User: Which residue stands out at this site on the archaeal lipoate-protein ligase?

Reply: An aspartate on a target helix, which the starting nanobody surrounds with two arginines, a tyrosine and a leucine. Every structure here is a prediction, and every binding outcome is inferred from those structures, not measured.

User: These are the sequences, each numbered sequentially, with no antibody scheme.

Target: MGPRIRRAERKVPGGKLVQMTVDHDGAIRLTGDFFLHPEDELADLESFLSSLPRAGRDETVTLVREYVQSSGVTMIGLRPEDLADLLAEVRP

Starting nanobody: DVQLQASGGGSVQAGGSLRLSCVASQNLSSIAILGWYRQVPGSQRERVALIFRTIASYAGSVEGRFTISRDNAKNSIYLQMNNLKPEDSAVYYCRASDGQRYWGQGTQVTVSS

Modelled complex:
Amino acid sequence: MGPRIRRAERKVPGGKLVQMTVDHDGAIRLTGDFFLHPEDELADLESFLSSLPRAGRDETVTLVREYVQSSGVTMIGLRPEDLADLLAEVRP
Amino acid sequence: DVQLQASGGGSVQAGGSLRLSCVASQNLSSIAILGWYRQVPGSQRERVALIFRTIASYAGSVEGRFTISRDNAKNSIYLQMNNLKPEDSAVYYCRASDGQRYWGQGTQVTVSS
Repeated sequence: MGPRIRRAERKVPGGKLVQMTVDHDGAIRLTGDFFLHPEDELADLESFLSSLPRAGRDETVTLVREYVQSSGVTMIGLRPEDLADLLAEVRP
Repeated sequence: DVQLQASGGGSVQAGGSLRLSCVASQNLSSIAILGWYRQVPGSQRERVALIFRTIASYAGSVEGRFTISRDNAKNSIYLQMNNLKPEDSAVYYCRASDGQRYWGQGTQVTVSS
């Protein structure tokens, strides 16, 4: 019952490590060896991920991909598929 | 190109409410991301609220007090701000994104204690 921070890691192509954490309030943080530009879009992406409803993997990938495309953010070393897999792990 | 016109700012005492409006030059139903941001002089612009499709998200400092909404028939987005605090004082900007980020002119909100 006690609140816990959940965490997941994923080794993305190129051997780089990306970590996602979710706290007991549902706030998501991303850290690791990835590039995201503009940098101020990282907080927006984290907030979007925190607000996503639970869904199947394919649906989640589609939503994340559409968000990234619509926002115009450049994301290198991290793909929508990686984010969907991390989400599934931190929010079983 | 999307042109955005924000309005509704003003002065209010702490605990009060304001409603910001932003009218877009094109049909909002074709725009996936809409939001409200704010900026205090000398600081970076920060996200207050953002809608992607029907999914809304908020900065932690305003959650439970602010509500973002859209009205596609009026081509507008809104920010309802309740229980305002002096730290909410800022210039508020609306945003639209369709692969590029577009910003409206700012509207000043001043909350006095």

How do they meet?

Reply: That aspartate, Asp44, shares a helix with Glu41, Ser47, Phe48 and Ser51. Another target helix supplies Leu63, Glu66, Tyr67, Ser70 and Ser71. The nanobody reaches them with all three CDR loops and its framework residues Tyr37 and Arg47.

User: What does swapping the binder's alanine 56 to methionine, in CDR2, do?

Reply: Predicted affinity is about unchanged. Ala56 hydrogen-bonds through its backbone to the target's Ser51, whereas Met56 only grazes that serine. The longer side chain finds nothing to grip, and the starting design remains the current lead.

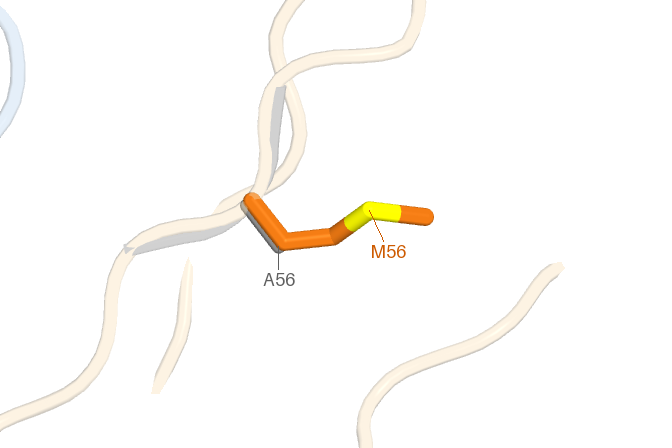
Alanine 56 to methionine, with the old side chain gray and the new one orange; target residues, blue in these close-ups, are too distant to appear here. Each close-up shows one of several predicted models, with close polar atoms joined by dashes; the discussion ignores those that don't recur across predictions.

User: And arginine 95 to glutamine, in CDR3?

Reply: This is expected to reduce affinity. Arg95 forms salt bridges with the target's Glu41 and Asp44. Glutamine is shorter and neutral, and keeps no lasting contact, which suggests that this acidic patch needs a positive partner.

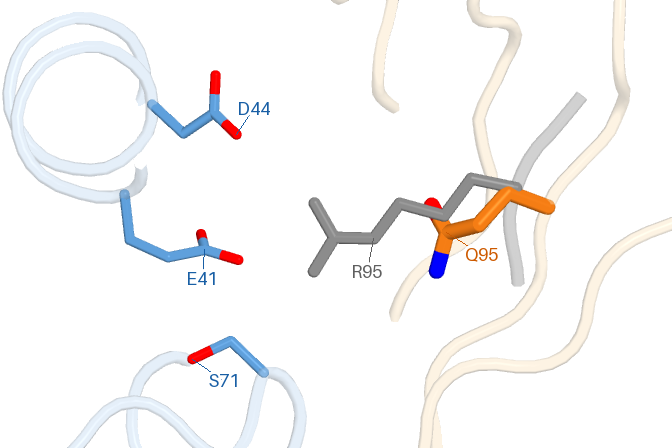
Arginine 95 to glutamine, beside the target's Glu41, Asp44 and Ser71.

User: What about tyrosine 58 to threonine, in CDR2, with arginine 95 to threonine?

Reply: Predicted affinity holds roughly steady, so the lead stays. Tyr58 only brushes the target's Ser47, and neither threonine makes a stable contact. Arg95's salt bridges vanish again, but the binder's Arg101 shifts from the target's Asp40 to Asp44. That may compensate, though the paired swaps leave the cause uncertain.

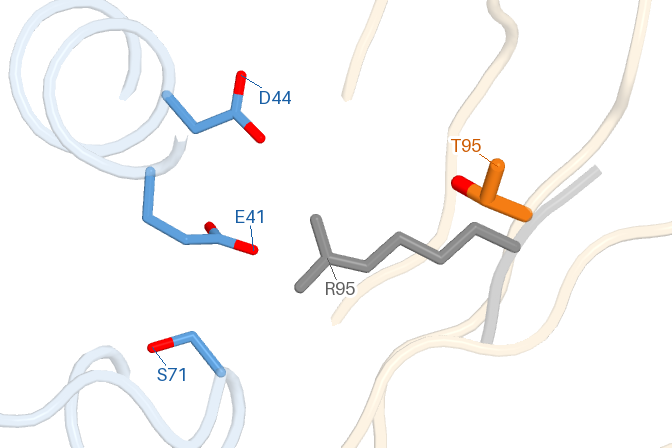
Arginine 95 to threonine, with the target's Glu41, Asp44 and Ser71.

User: How does isoleucine 55 to tyrosine, in CDR2, fare?

Reply: It is a better predicted binder and becomes the current lead. Ile55 rests against the target's Ser51 alone, while Tyr55 also reaches Pro53 and Leu63. The broad ring probably helps by covering these nonpolar side chains. The binder's Arg47 and Ser57 also add contacts with the target's Ser47.

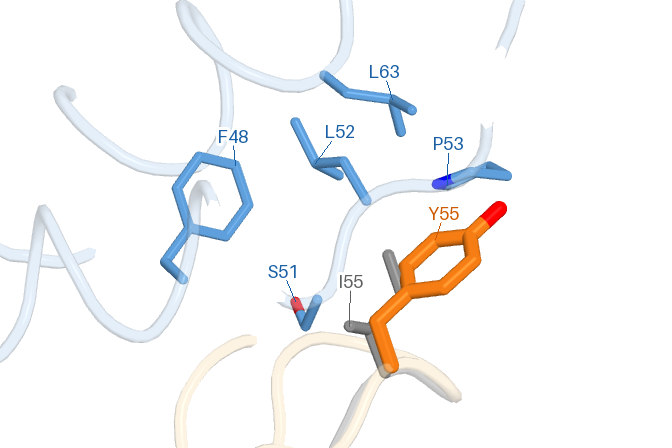
Isoleucine 55 to tyrosine, among the target's Ser51, Pro53 and Leu63.

User: What happens with arginine 95 to tyrosine?

Reply: Predicted affinity falls sharply. In place of the salt bridges, Tyr95 just skims the target's Glu41, and the binder's Tyr37 stops pressing against Asp44. A bulky, neutral ring seems ill suited to these carboxylates, despite a new hydrogen bond from the binder's Ser97 to the backbone of the target's Ser70.

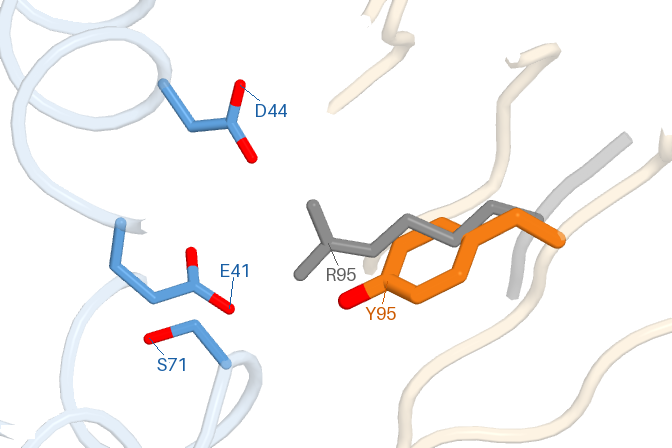
Arginine 95 to tyrosine, near the target's Glu41, Asp44 and Ser71.

User: And phenylalanine 52 to tyrosine, in CDR2, with serine 97 to leucine, in CDR3?

Reply: The pair makes a poorer predicted binder. Phe52 nestles against the target's Phe48, Glu66 and Tyr67. Tyr52 keeps Phe48 and hydrogen-bonds to Glu66, but loses Tyr67. Leu97 leans on the target's Ser71, which Ser97 hardly reaches. Lost aromatic contact may matter, but this variant cannot separate the swaps.

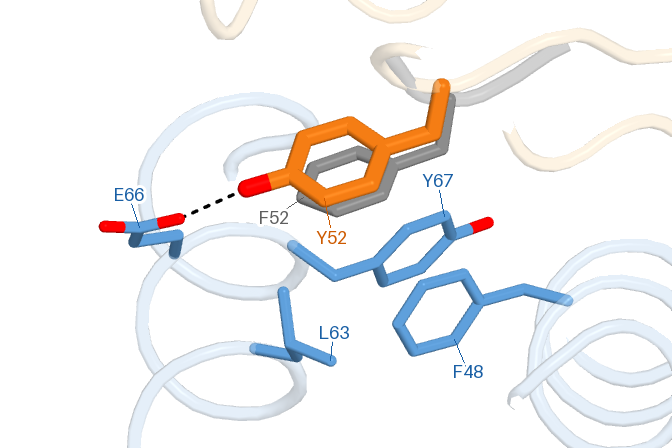
Phenylalanine 52 to tyrosine, with the target's Phe48, Glu66 and Tyr67.

User: What about isoleucine 33 to leucine, in CDR1, with serine 97 to phenylalanine?

Reply: Predicted affinity decreases greatly. Ile33 fits against the target's Tyr67, Ser70 and Ser71; leucine, branching farther from the backbone, misses Ser70. Phe97 settles against Ser71, and the binder's Arg101 gives up its salt bridge to Asp40. Altered shape at 33 or bulk at 97 could be responsible.

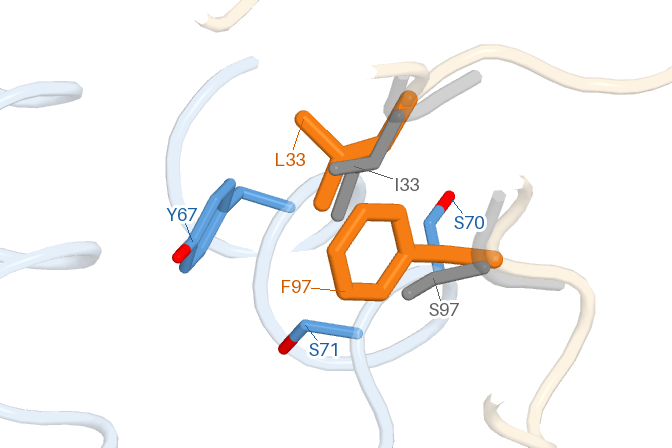
Isoleucine 33 to leucine and serine 97 to phenylalanine, by the target's Tyr67, Ser70 and Ser71.

User: And phenylalanine 52 to leucine?

Reply: The swap is expected to reduce affinity. Leu52 touches the same three target residues as Phe52, but the binder's Arg47 and Leu50 lose their salt bridge and close contact, respectively, with Asp44. A smaller side chain without a flat ring may seat the nanobody differently.

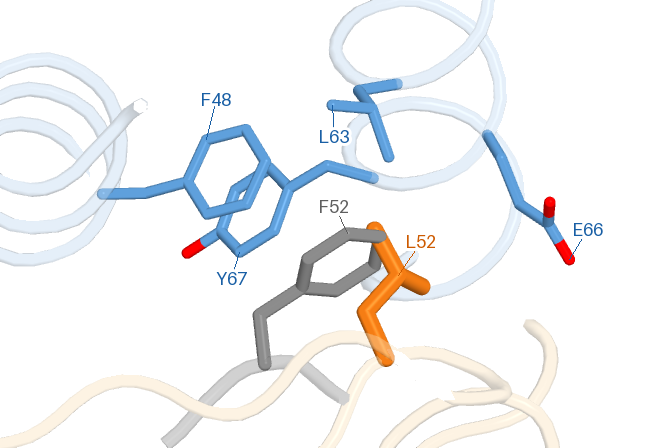
Phenylalanine 52 to leucine, against the target's Phe48, Glu66 and Tyr67.

User: What comes of tyrosine 55 to glycine with serine 97 to threonine?

Reply: This variant is a much poorer predicted binder. Gly55 loses the target's Pro53 and Leu63 and scarcely meets Ser51, while Thr97 gains contact with Ser71. The binder's Tyr37 and Arg47 also loosen their hold on Asp44. Removing the ring is a plausible cause, given its earlier benefit, but threonine may contribute.

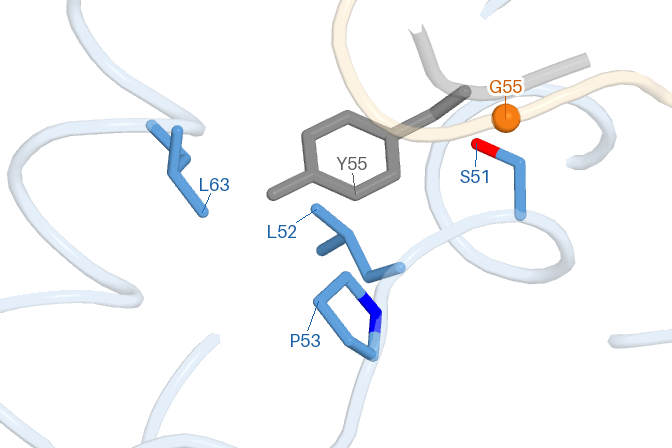
Tyrosine 55 to glycine, with the target's Ser51, Pro53 and Leu63.

User: What does phenylalanine 52 to tyrosine do alone?

Reply: Predicted affinity falls. Tyr52 retains the target's Phe48, Glu66 and Tyr67 and adds a hydrogen bond to Glu66, while the binder's Tyr37 sits less snugly on Asp44. The contacts do not clearly explain the decline; perhaps partly burying a hydroxyl costs more than its bond returns.

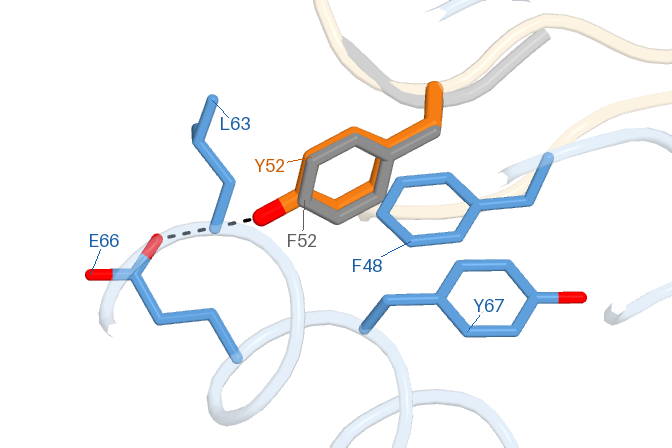
Phenylalanine 52 to tyrosine alone, beside the target's Phe48, Glu66 and Tyr67.

User: And phenylalanine 52 to arginine?

Reply: Predicted affinity falls steeply. The model cannot place this variant on the target with confidence, so its contacts are unknown. Presumably a flexible, charged side chain is a poor substitute for a ring beside the target's Phe48 and Tyr67, even with Glu66 nearby.

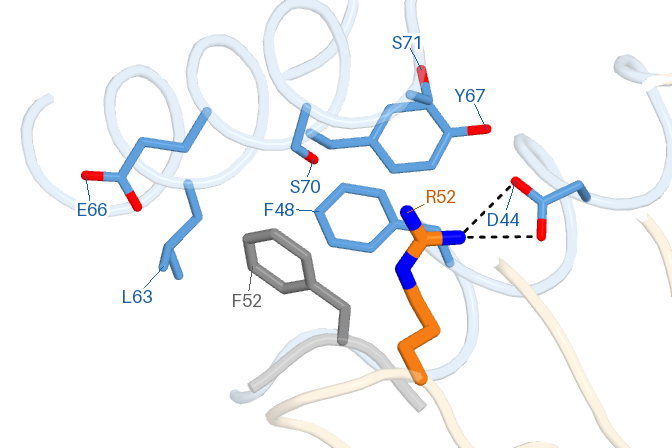
Phenylalanine 52 to arginine, shown with the target's Phe48, Glu66 and Tyr67.

User: How about leucine 50 to glycine with arginine 53 to histidine, both in CDR2?

Reply: Little change in affinity is expected, and the lead is kept. Gly50 gives up leucine's contact with the target's Asp44. Arg53 lies against Leu63 and forms a salt bridge with Glu66; His53 loses Leu63 but touches and hydrogen-bonds to Glu66. Both positions seem tolerant, at least in combination.

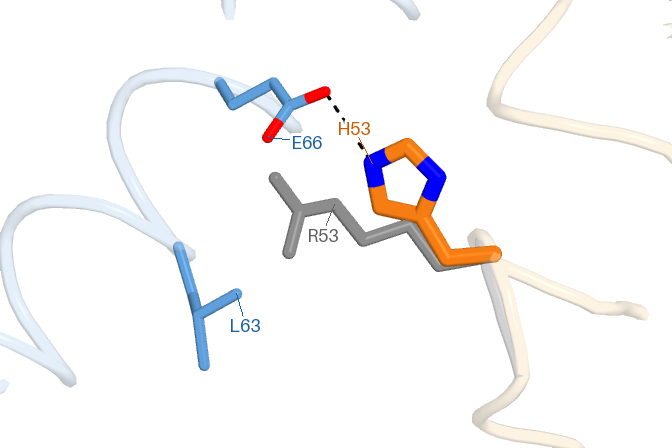
Arginine 53 to histidine, near the target's Leu63 and Glu66.

User: And serine 97 to alanine with aspartate 98 to glutamate, in CDR3?

Reply: Together they are expected to enhance affinity, and this variant becomes the current lead, retaining Tyr55. Like serine, Ala97 only grazes the target's Ser70 and Ser71. Asp98 hardly meets Ser70, but Glu98 forms a backbone-to-backbone hydrogen bond with it. The binder's Arg101 moves from Asp40 toward Pro38 and the backbone of Ser71. The loop may sit better, though neither swap can be credited alone.

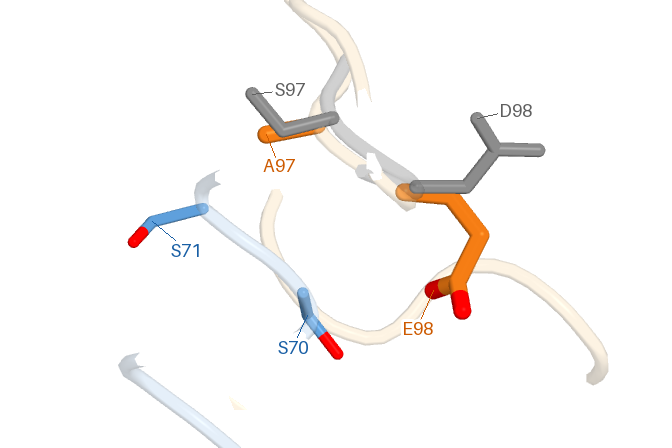
Serine 97 to alanine and aspartate 98 to glutamate, beside the target's Ser70 and Ser71.

User: What does isoleucine 31 to asparagine, in CDR1, do?

Reply: Predicted affinity increases, making this the current lead. Ile31 has no consistent target contact, whereas Asn31 hydrogen-bonds through its backbone to the target's Ser70. The binder's Leu50 regains contact with Asp44, while Tyr55 loses Ser51. Since the new bond uses the backbone, asparagine may act through loop shape.

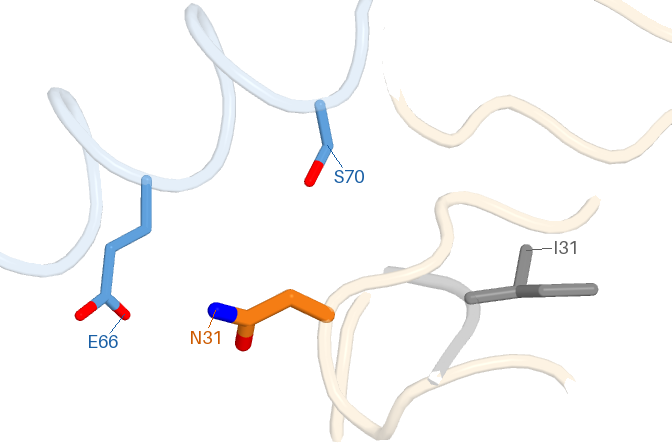
Isoleucine 31 to asparagine, with the old binder laid onto the new pose, near the target's Glu66 and Ser70.

User: And isoleucine 33 to threonine?

Reply: It is a far poorer predicted binder. Thr33 keeps the target's Tyr67 and hydrogen-bonds to Ser70, but loses isoleucine's close fit against Ser70 and Ser71. Nonpolar bulk of the proper shape appears to be worth more here than extra hydrogen bonds.

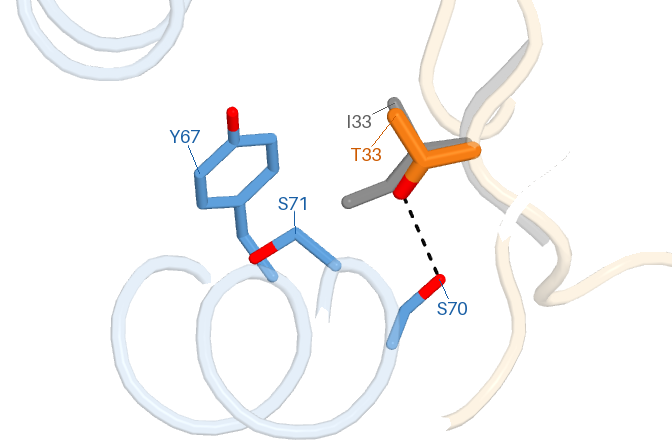
Isoleucine 33 to threonine, against the target's Tyr67, Ser70 and Ser71.

User: What about arginine 53 to glutamine?

Reply: Predicted affinity stays about level, so the lead stands. Gln53 replaces the salt bridge to the target's Glu66 with a hydrogen bond and loses Leu63. As with histidine, a polar partner for Glu66 seems sufficient.

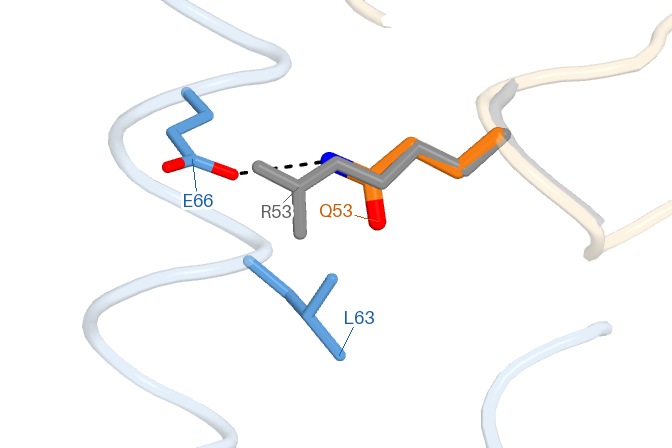
Arginine 53 to glutamine, with the target's Leu63 and Glu66.

User: Which design comes out best overall?

Reply: The one combining isoleucine 31 to asparagine, isoleucine 55 to tyrosine, serine 97 to alanine and aspartate 98 to glutamate. It is a far better predicted binder than the start, with a confidently modelled interface.

Its sequence: DVQLQASGGGSVQAGGSLRLSCVASQNLSSNAILGWYRQVPGSQRERVALIFRTYASYAGSVEGRFTISRDNAKNSIYLQMNNLKPEDSAVYYCRAAEGQRYWGQGTQVTVSS

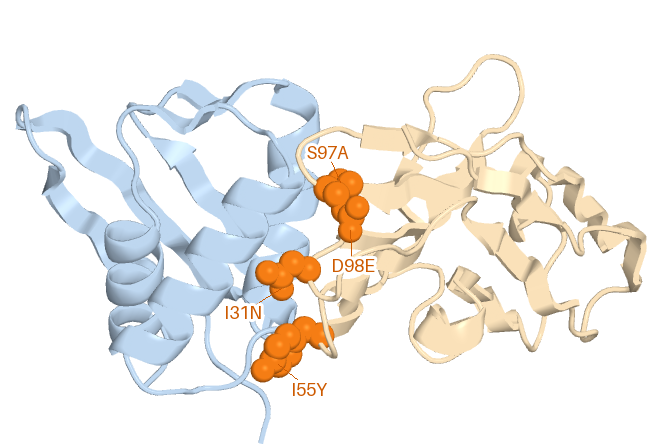
The whole final complex, with the target pale blue, the binder pale orange and the side chains that differ from the start as orange spheres.

User: So what does this target want from a binder?

Reply: The predictions favor positive charge facing the target's Glu41 and Asp44, supplied by the binder's Arg95, with Arg47 and Tyr37 also holding Asp44. They favor nonpolar contact from Phe52 against the target's Phe48 and Tyr67, Ile33 against Tyr67, Ser70 and Ser71, and Tyr55 over Pro53 and Leu63. Near the target's Ser70, they prefer Asn31 and the Ala97 and Glu98 pair, whose contribution seems to lie in backbone placement. Binder position 53 accepts several polar partners for Glu66, and 56 tolerates methionine.

They argue against replacing Phe52 or Ile33, even to gain hydrogen bonds, and against removing Arg95 with no other charge stepping in. Glycine at 55 and larger side chains at 97 also look unfavorable, though these appear only in paired swaps.